Scientist: The target is NirD, the nitrite reductase small subunit from Actinomycetota: MIEVCAVDDVPLGEGRAATVAQRRIAIFHADSGWYALEDGCPHLGGPLSDGILADHCVVCPLHDRRFDLASGEALTDGEGVTAHRVEVRGDRVCVELAPARALASAA

The starting nanobody, numbered sequentially, is: QVQLQESGGGLVQPGGSLRLSCAASGRDDDFLVMGWFRQAPGKGREFVASIYSNDDITDYTDSVKGRFTISRDNAKNTMYLQMNNLKPEDTATYYCARSDSALEFYRGTGPDHWGQGTQVTVSS

Predicted starting complex, target first:
């Protein structure tokens, strides 16, 4: 697990970007909990960290592409994004970068 | 309060090397990430490199990859920037910075604490 920030650093309903192990990731504080995805939308690379949270998905800020926050699966047509495991330890937000699913795309 | 002090700057010829140091005093053990920024005259401050306080997780701006190496020595509470194959474009005041968050660190808006700066001049 790699520490990223304090829970108070990401307001409820918002996302923030960070670089972790040379990968750009998006951290989300949703009503249902905390989630992390690779930050680049597959379509045009728009930062998902700037996207709109709706229920259990994030909507890409550049187009109406939607991704499941927990799995990264595309809810519209097209390619999904890598999802990372998030764990809150005390008041710190931590991530475990996905090893198996994203080996070819985790570059 | 933590205080950061850079050293190791100077005048060097193109292709040369310098090693910058950033010593922390007043010890604050809750920071997460430390790094280097630089500012050339008339330009904004730009990200150079970062390293985590307890891991060797690093990041670099593209223009310095392969030439600069960031490192730290926790026993001495000191961070380093080894700068090789220096170019005139690397001329700037170099600042060290730290934050308790990795969020947006590379943008220069995330760091909470800054050093005073050390001048690096690369000229023939």
């Amino acid at each position: 697990m790699i520490e990223v920030c304090a829970v108070d650093d990401v307001p409820l309903g918002e996302g923030r970007a960070a670089t972790v192990a040379q990968r750009r990731i998006a951290i989300f504080h949703a009503d249902s909990g905390w989630y992390a995805l690779e930050d680049g939308c597959p379509h045009l690379g728009g930062p998902l960290s700037d996207g709109i949270l709706a229920d259990h998905c994030v909507v890409c800020p550049l187009h109406d592409r939607r991704f499941d926050l927990a799995s990264g699966e595309a809810l519209t047509d097209g390619e999904g994004v890598t999802a990372h495991r998030v764990e809150v330890r005390g008041d710190r937000v931590c991530v475990e970068l996905a090893p198996a699913r994203a080996l070819a795309s985790a570059a | 309060q933590v205080q950061l002090q850079e050293s190791g700057g100077g005048l060097v010829q193109p292709g040369g090397s310098l090693r910058l140091s950033c010593a922390a005093s007043g010890r604050d053990d809750d920071f997460l990430v430390m790094g280097w920024f630089r500012q050339a005259p008339g330009k904004g401050r730009e990200f150079v490199a970062s390293i985590y306080s307890n891991d060797d997780i690093t990041d670099y701006t593209d223009s310095v990859k392969g030439r600069f190496t960031i490192s730290r020595d926790n026993a001495k509470n000191t961070m380093y920037l080894q700068m090789n194959n220096l170019k005139p474009e690397d001329t700037a005041t170099y600042y060290c910075a730290r934050s308790d968050s990795a969020l947006e660190f590379y943008r220069g808006t995330g760091p909470d604490h800054w050093g005073q700066g050390t001048q690096v001049t690369v000229s023939s």

Colleague: Every structure here, and every gain, loss or lack of change, is a computational estimate rather than a measurement.

Scientist: Round 1 is S101T/E104Y, in the binder's CDR3. Ser101 rests on target Cys5, and Glu104 hydrogen-bonds to the backbone of target Ala17. Should I worry about wrecking binding?

Colleague: No, predicted binding improves, making this the running best. Thr101 hydrogen-bonds to target Asp9, while Tyr104 keeps the backbone pairing with Ala17 and packs against it and Arg16. The ring plausibly covers that strand better, though either mutation could be responsible.

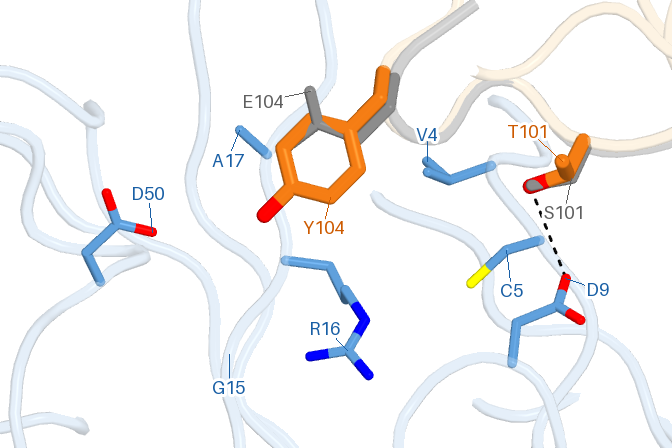
E104Y and S101T near target Cys5, Asp9, Arg16 and Ala17, with old side chains gray, new ones orange and target residues blue. Throughout, dashed lines are the polar contacts of just the one model drawn; the text counts only contacts that most of the models share.

Scientist: Binder Asp59, in CDR2, touches target Thr19 and hydrogen-bonds to the backbone of loop residues Ala21 and Gln22. Binder Leu103 packs against target Cys5, Asp9 and Arg16. Does D59R/L103D reduce binding?

Colleague: Yes, sharply in the prediction, and no reliable pose emerges. Arginine may not suit that loop, and aspartate would replace a greasy contact with a negative charge beside Asp9.

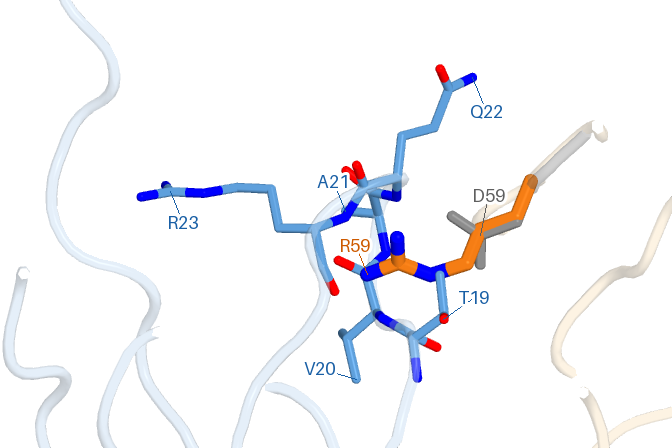
D59R overlaid on the earlier pose, near target Thr19, Ala21 and Gln22.

Scientist: I'm tempted to drop T58L/Y104P. Binder Thr58 only grazes target Ala21 and Gln22, while Tyr104 lies along Arg16 and Ala17. Would I miss a better binder?

Colleague: No, predicted binding falls steeply, and the complex cannot be placed confidently. Proline lacks both the aromatic ring and a backbone NH, so it may disrupt the pairing with Ala17.

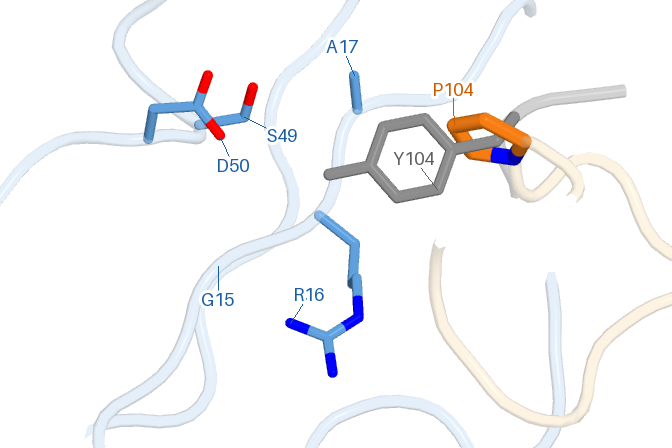
Y104P beside target Gly15, Arg16 and Ala17.

Scientist: Binder Tyr106, in CDR3, packs against target Ala18 and Arg24. Is the interaction likely to be reinforced by Y106W?

Colleague: Yes, it is predicted to strengthen, and this becomes the running best. Trp106 keeps both contacts and adds Ala17. Small alanines leave room for a broad ring, so the indole probably covers more of the target's strand.

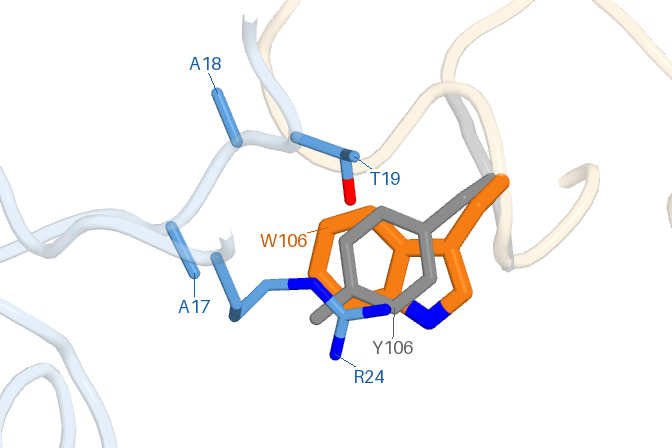
Y106W beside target Ala17, Ala18 and Arg24.

Scientist: Binder Tyr52, in CDR2, packs on target Ile2 and hydrogen-bonds to Glu3's backbone. Binder Asp100 bonds through its backbone to target Arg92. Could Y52F/D100K spoil things?

Colleague: No, modelled binding improves, and both mutations join the running best. Phe52 stays on Ile2 without the hydrogen bond, Lys100 only brushes Arg92, and binder Ile57 gains target Val20. A more hydrophobic patch might help, but the contacts don't clearly explain the gain.

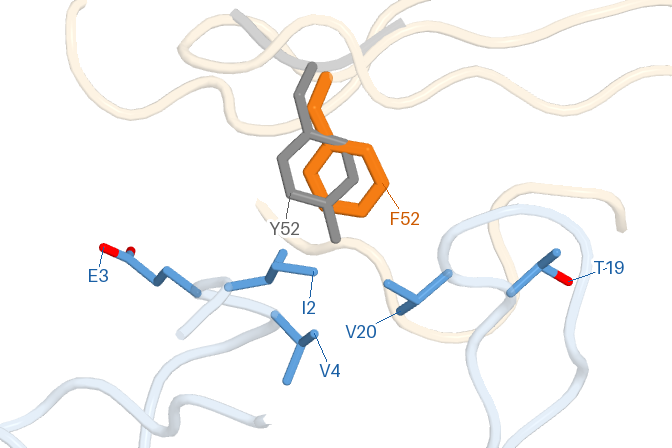
Y52F near target Ile2, Glu3 and Val20.

Scientist: Does Y104S/T109K weaken binding? Binder Tyr104 covers target Arg16 and Ala17, while CDR3's Thr109 has no lasting contact.

Colleague: Yes, the predicted loss is large, with no dependable pose. Serine is probably too small to replace the ring's packing, although the lysine may contribute.

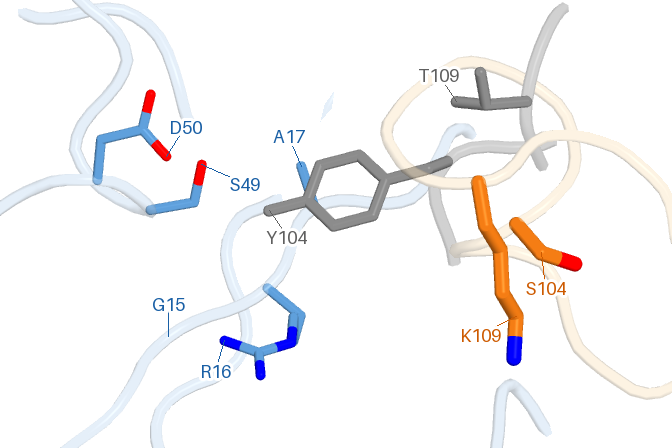
Y104S and T109K superimposed on the earlier pose, with target Arg16 and Ala17.

Scientist: F52Y/T109K returns the hydroxyl to the binder ring on target Ile2 and again changes the non-contacting Thr109. Would skipping it cost me a better binder?

Colleague: No, computed binding declines. The bonds to target Glu3 and Arg92 return, and binder Lys65 bonds to target Gln22, but Ile57 loses Val20. That hydrophobic contact may matter more than the added hydrogen bonds, though Lys109, still making no steady contact, clouds the comparison.

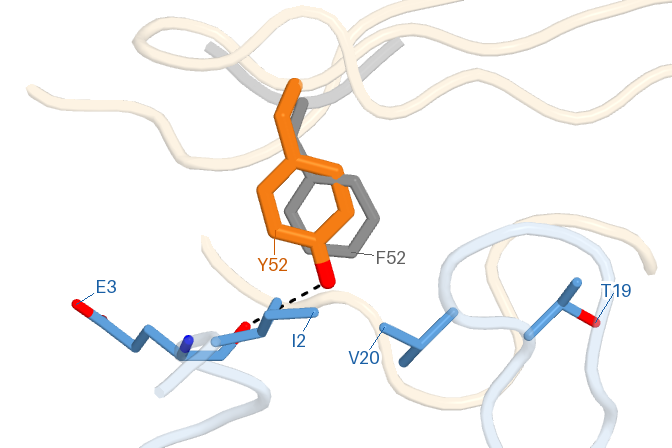
F52Y near target Ile2, Glu3 and Val20.

Scientist: Binder Asp56, in CDR2, has no steady partner on the target. Is D56P likely to strengthen the interaction?

Colleague: No, it is predicted to stay about the same, so the running best stands. Pro56 makes no lasting contact either, although binder Asp55 now touches target Ile2. The position seems to tolerate proline.

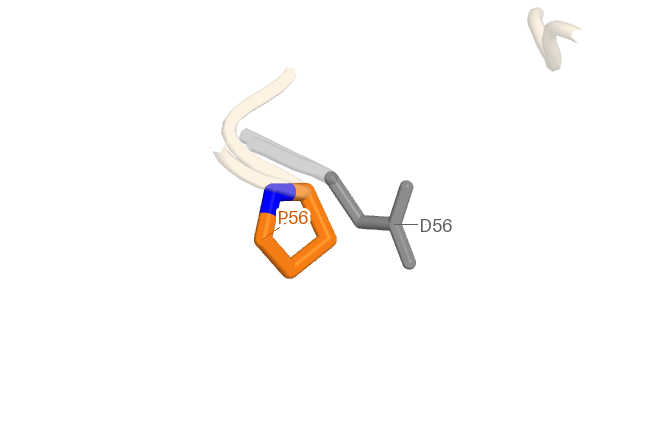
D56P, with no target residue close enough to draw.

Scientist: Binder Leu32, in CDR1, packs on target Glu3 and Val4, and Leu103 on Cys5, Asp9 and Arg16. Should L32I/L103M worry me?

Colleague: Yes, binding is predicted to worsen. Ile32 adds Cys5, and Met103 leaves Asp9 while reaching Val4, Ala17 and Ala18. Binder Thr101 trades a hydrogen bond to Val4's backbone for one to Asp9. Touching more residues need not mean fitting better, and leucine's shape may suit one or both sites.

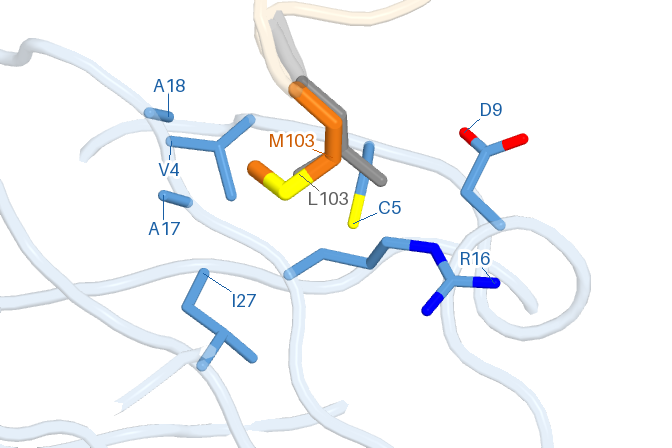
L103M among target Val4, Cys5, Arg16, Ala17 and Ala18.

Scientist: Binder Asp59 now rests on target Thr19 and Gln22, and Ala102 packs on target Val4 and pairs with its backbone. Does D59E/A102I reduce binding?

Colleague: Yes, heavily in the model, which finds no trustworthy pose. Both side chains grow, and branched isoleucine could crowd the close backbone pairing with Val4.

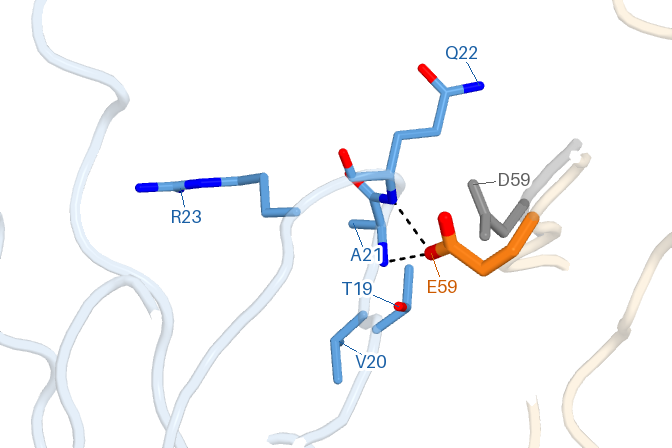
D59E near target Thr19, Ala21 and Gln22.

Scientist: L32K/Y104D puts charges where the binder's leucine meets target Glu3 and Val4 and its tyrosine meets Arg16 and Ala17. Would I miss an improvement by dropping it?

Colleague: No, predicted binding is far weaker. Lys32 forms a salt bridge with Glu3 but loses Val4, and Asp104 retains only the backbone pairing with Ala17. An exposed charge pair probably cannot repay the lost packing.

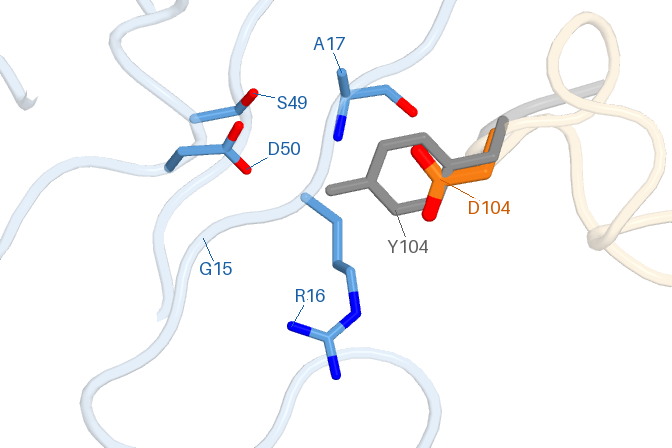
Y104D beside target Arg16 and Ala17.

Scientist: Is Y104Q alone likely to reinforce things, replacing the binder's ring against target Arg16 and Ala17?

Colleague: No, it is predicted to undermine binding badly. Gln104 still pairs with Ala17's backbone, but the packing and the additional hydrogen bond to Ala17 disappear. This single mutation suggests that backbone pairing is insufficient without tyrosine's side chain.

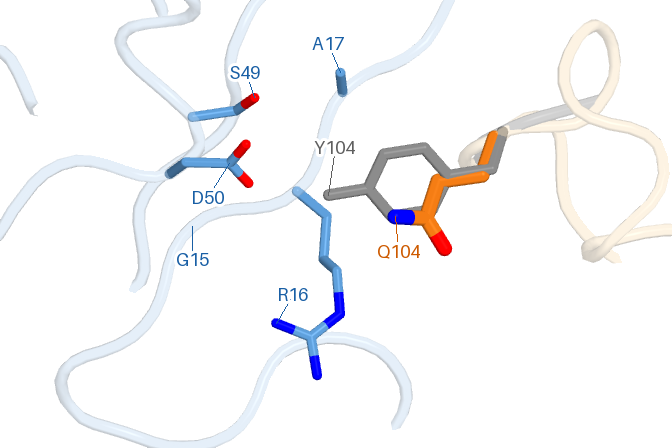
Y104Q beside target Gly15, Arg16 and Ala17.

Scientist: Binder Ala102 sits on target Val4, and Leu103 against Cys5, Asp9 and Arg16. Might A102N/L103T damage binding?

Colleague: Yes, severely, according to the prediction. Asn102 keeps Val4 and bonds to target Thr19's backbone, while Thr103 loses Asp9. Binder Thr101 switches from Val4 to Asp9, Ile57 loses Val20, and Tyr104 loses a bond to Ala17. These polar replacements seem to unsettle the surrounding fit.

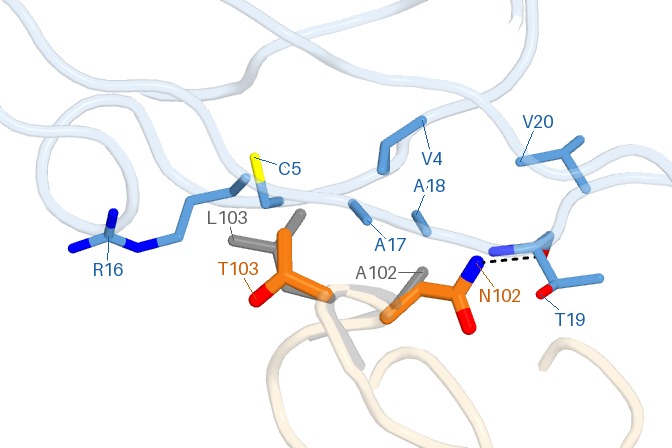
L103T and A102N near target Val4, Cys5, Arg16 and Thr19.

Scientist: Binder Ile57 packs against target Ile2, Val20 and Ala21, and Tyr104 against Arg16 and Ala17. Does I57R/Y104R lower affinity?

Colleague: Yes, predicted affinity drops greatly, and the binding arrangement is uncertain. One arginine would face a hydrophobic patch and the other the positively charged Arg16, so either could be at fault.

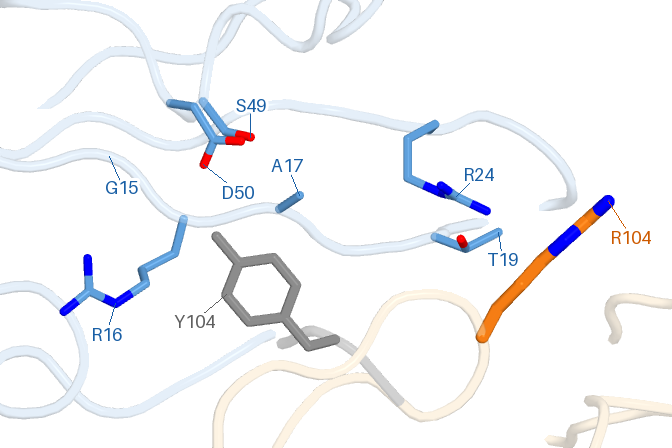
Y104R laid onto the earlier pose, near target Arg16, Ala17 and Asp50.

Scientist: T58L/A102N alters the binder's glancing contact with target Ala21 and Gln22, and its alanine on Val4. Would leaving it out lose a better binder?

Colleague: No, modelled binding is much poorer. Leu58 still hardly touches that loop, while Asn102 keeps Val4, adds Ala18 and again bonds to Thr19's backbone. Every enlargement at 102 has accompanied a large predicted loss, suggesting limited room, though none was tried alone.

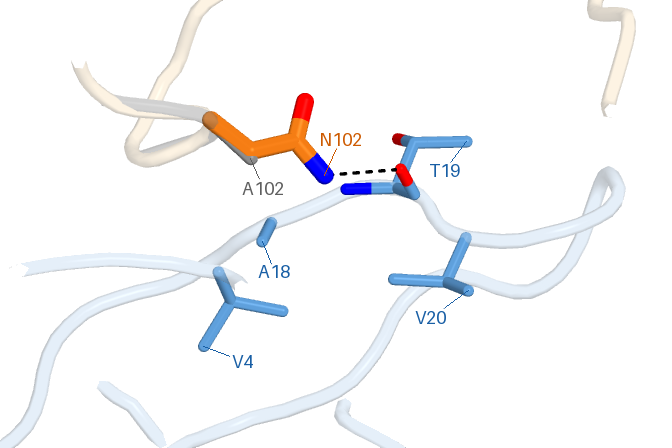
A102N among target Val4, Ala18 and Thr19.

Scientist: Would L32H/L103Y reinforce the interaction? It replaces the binder's leucine on target Glu3 and Val4, and the one on Cys5, Asp9 and Arg16.

Colleague: No, it is expected to weaken greatly, and no convincing pose is found. Flat, rigid rings may fit poorly where the leucines sat.

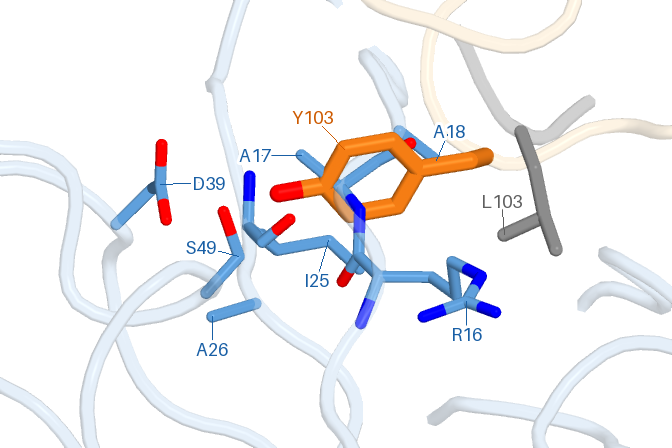
L103Y overlaid on the earlier pose, near target Arg16, Ala17 and Ala18.

Scientist: Binder Asp59 touches target Thr19 and Gln22, and Trp106 covers Ala17, Ala18 and Arg24. Should I be nervous about D59H/W106E?

Colleague: Yes, predicted binding worsens. His59 keeps both contacts and hydrogen-bonds to Gln22, as does binder Tyr60's backbone. Glu106 bonds to Thr19 but gives up all the tryptophan's packing, which probably outweighs those polar gains.

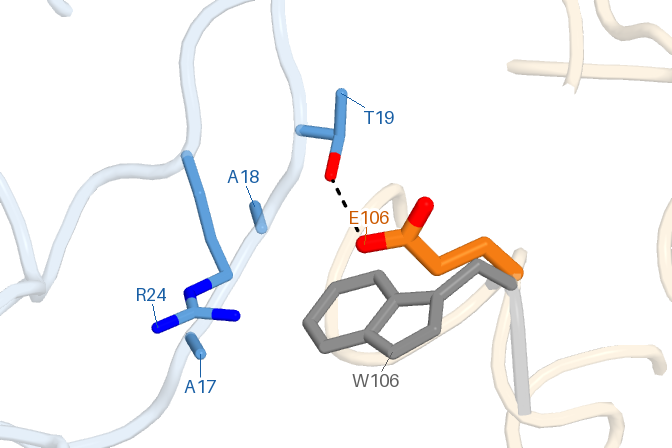
W106E near target Ala17, Ala18, Thr19 and Arg24.

Scientist: Does F52L/D59L reduce binding? Binder Phe52 packs on target Ile2, and Asp59 on Thr19 and Gln22.

Colleague: Yes, by a wide predicted margin. Leu52 scarcely reaches Ile2, while Leu59 keeps the aspartate's neighbors and binder Trp106 gains Thr19. Losing the ring may leave a gap, and leucine may suit those polar neighbors poorly.

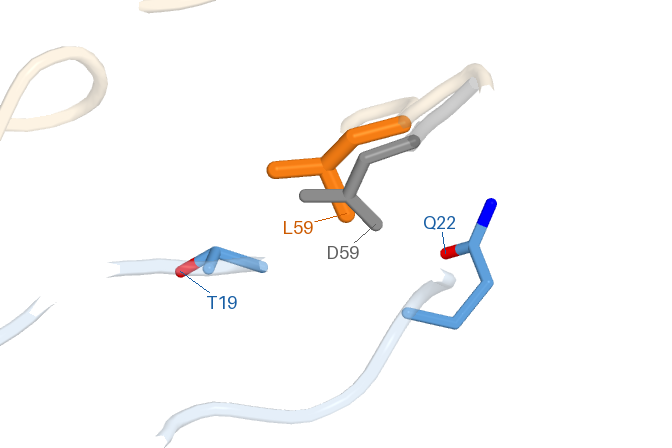
D59L beside target Thr19 and Gln22.

Scientist: Binder Asp28, in CDR1, makes no stable target contact. Would I miss a better binder by dropping D28T?

Colleague: No, it is predicted to bind about the same and isn't carried forward. Thr28 makes no steady contact either, which probably explains the indifference.

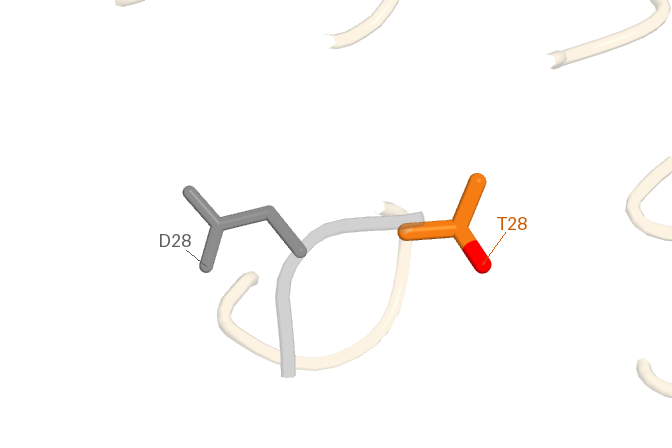
D28T, with no target residue near enough to show.

Scientist: Which design comes out best overall?

Colleague: The running best from round 5, carrying Y52F/D100K/S101T/E104Y/Y106W. It is predicted to bind far better than the start, with a confidently modelled interface.

Its sequence is: QVQLQESGGGLVQPGGSLRLSCAASGRDDDFLVMGWFRQAPGKGREFVASIFSNDDITDYTDSVKGRFTISRDNAKNTMYLQMNNLKPEDTATYYCARSKTALYFWRGTGPDHWGQGTQVTVSS

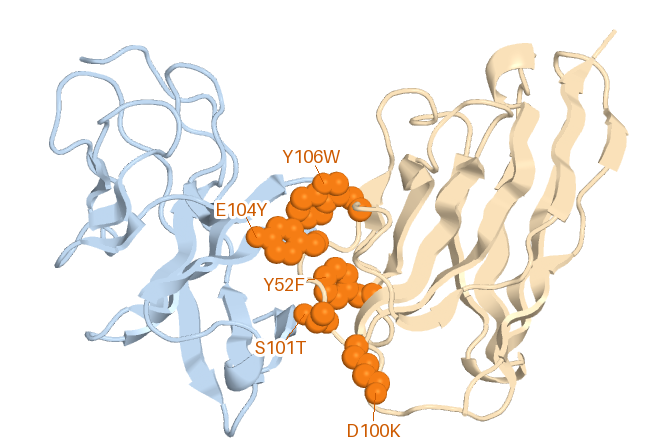
The final complex, with the target pale blue, the binder pale orange and side chains that differ from the start as orange spheres.

Scientist: So what does this target want from a binder?

Colleague: The predictions favor backbone pairing with two target strands, supported by well-fitted packing. In the binder's CDR3, Ala102 pairs with Val4, Thr101 bonds to that same backbone, and Tyr104 pairs with Ala17. They favor a small residue at 102, leucine at 103 against Cys5, Asp9 and Arg16, tyrosine at 104 over Arg16, and tryptophan at 106 across Ala17, Ala18 and Arg24. Those two aromatics have the clearest support, from single mutations.

Elsewhere, they favor binder Leu32 on target Glu3 and Val4, Phe52 and Ile57 on the hydrophobic patch around Ile2 and Val20, and Asp59 beside Thr19 and Gln22, though that evidence comes from paired mutations. Binder positions 28 and 56 look tolerant. The changes to avoid are removing the aromatic rings, enlarging 102, and trading hydrophobic packing for charges or extra hydrogen bonds.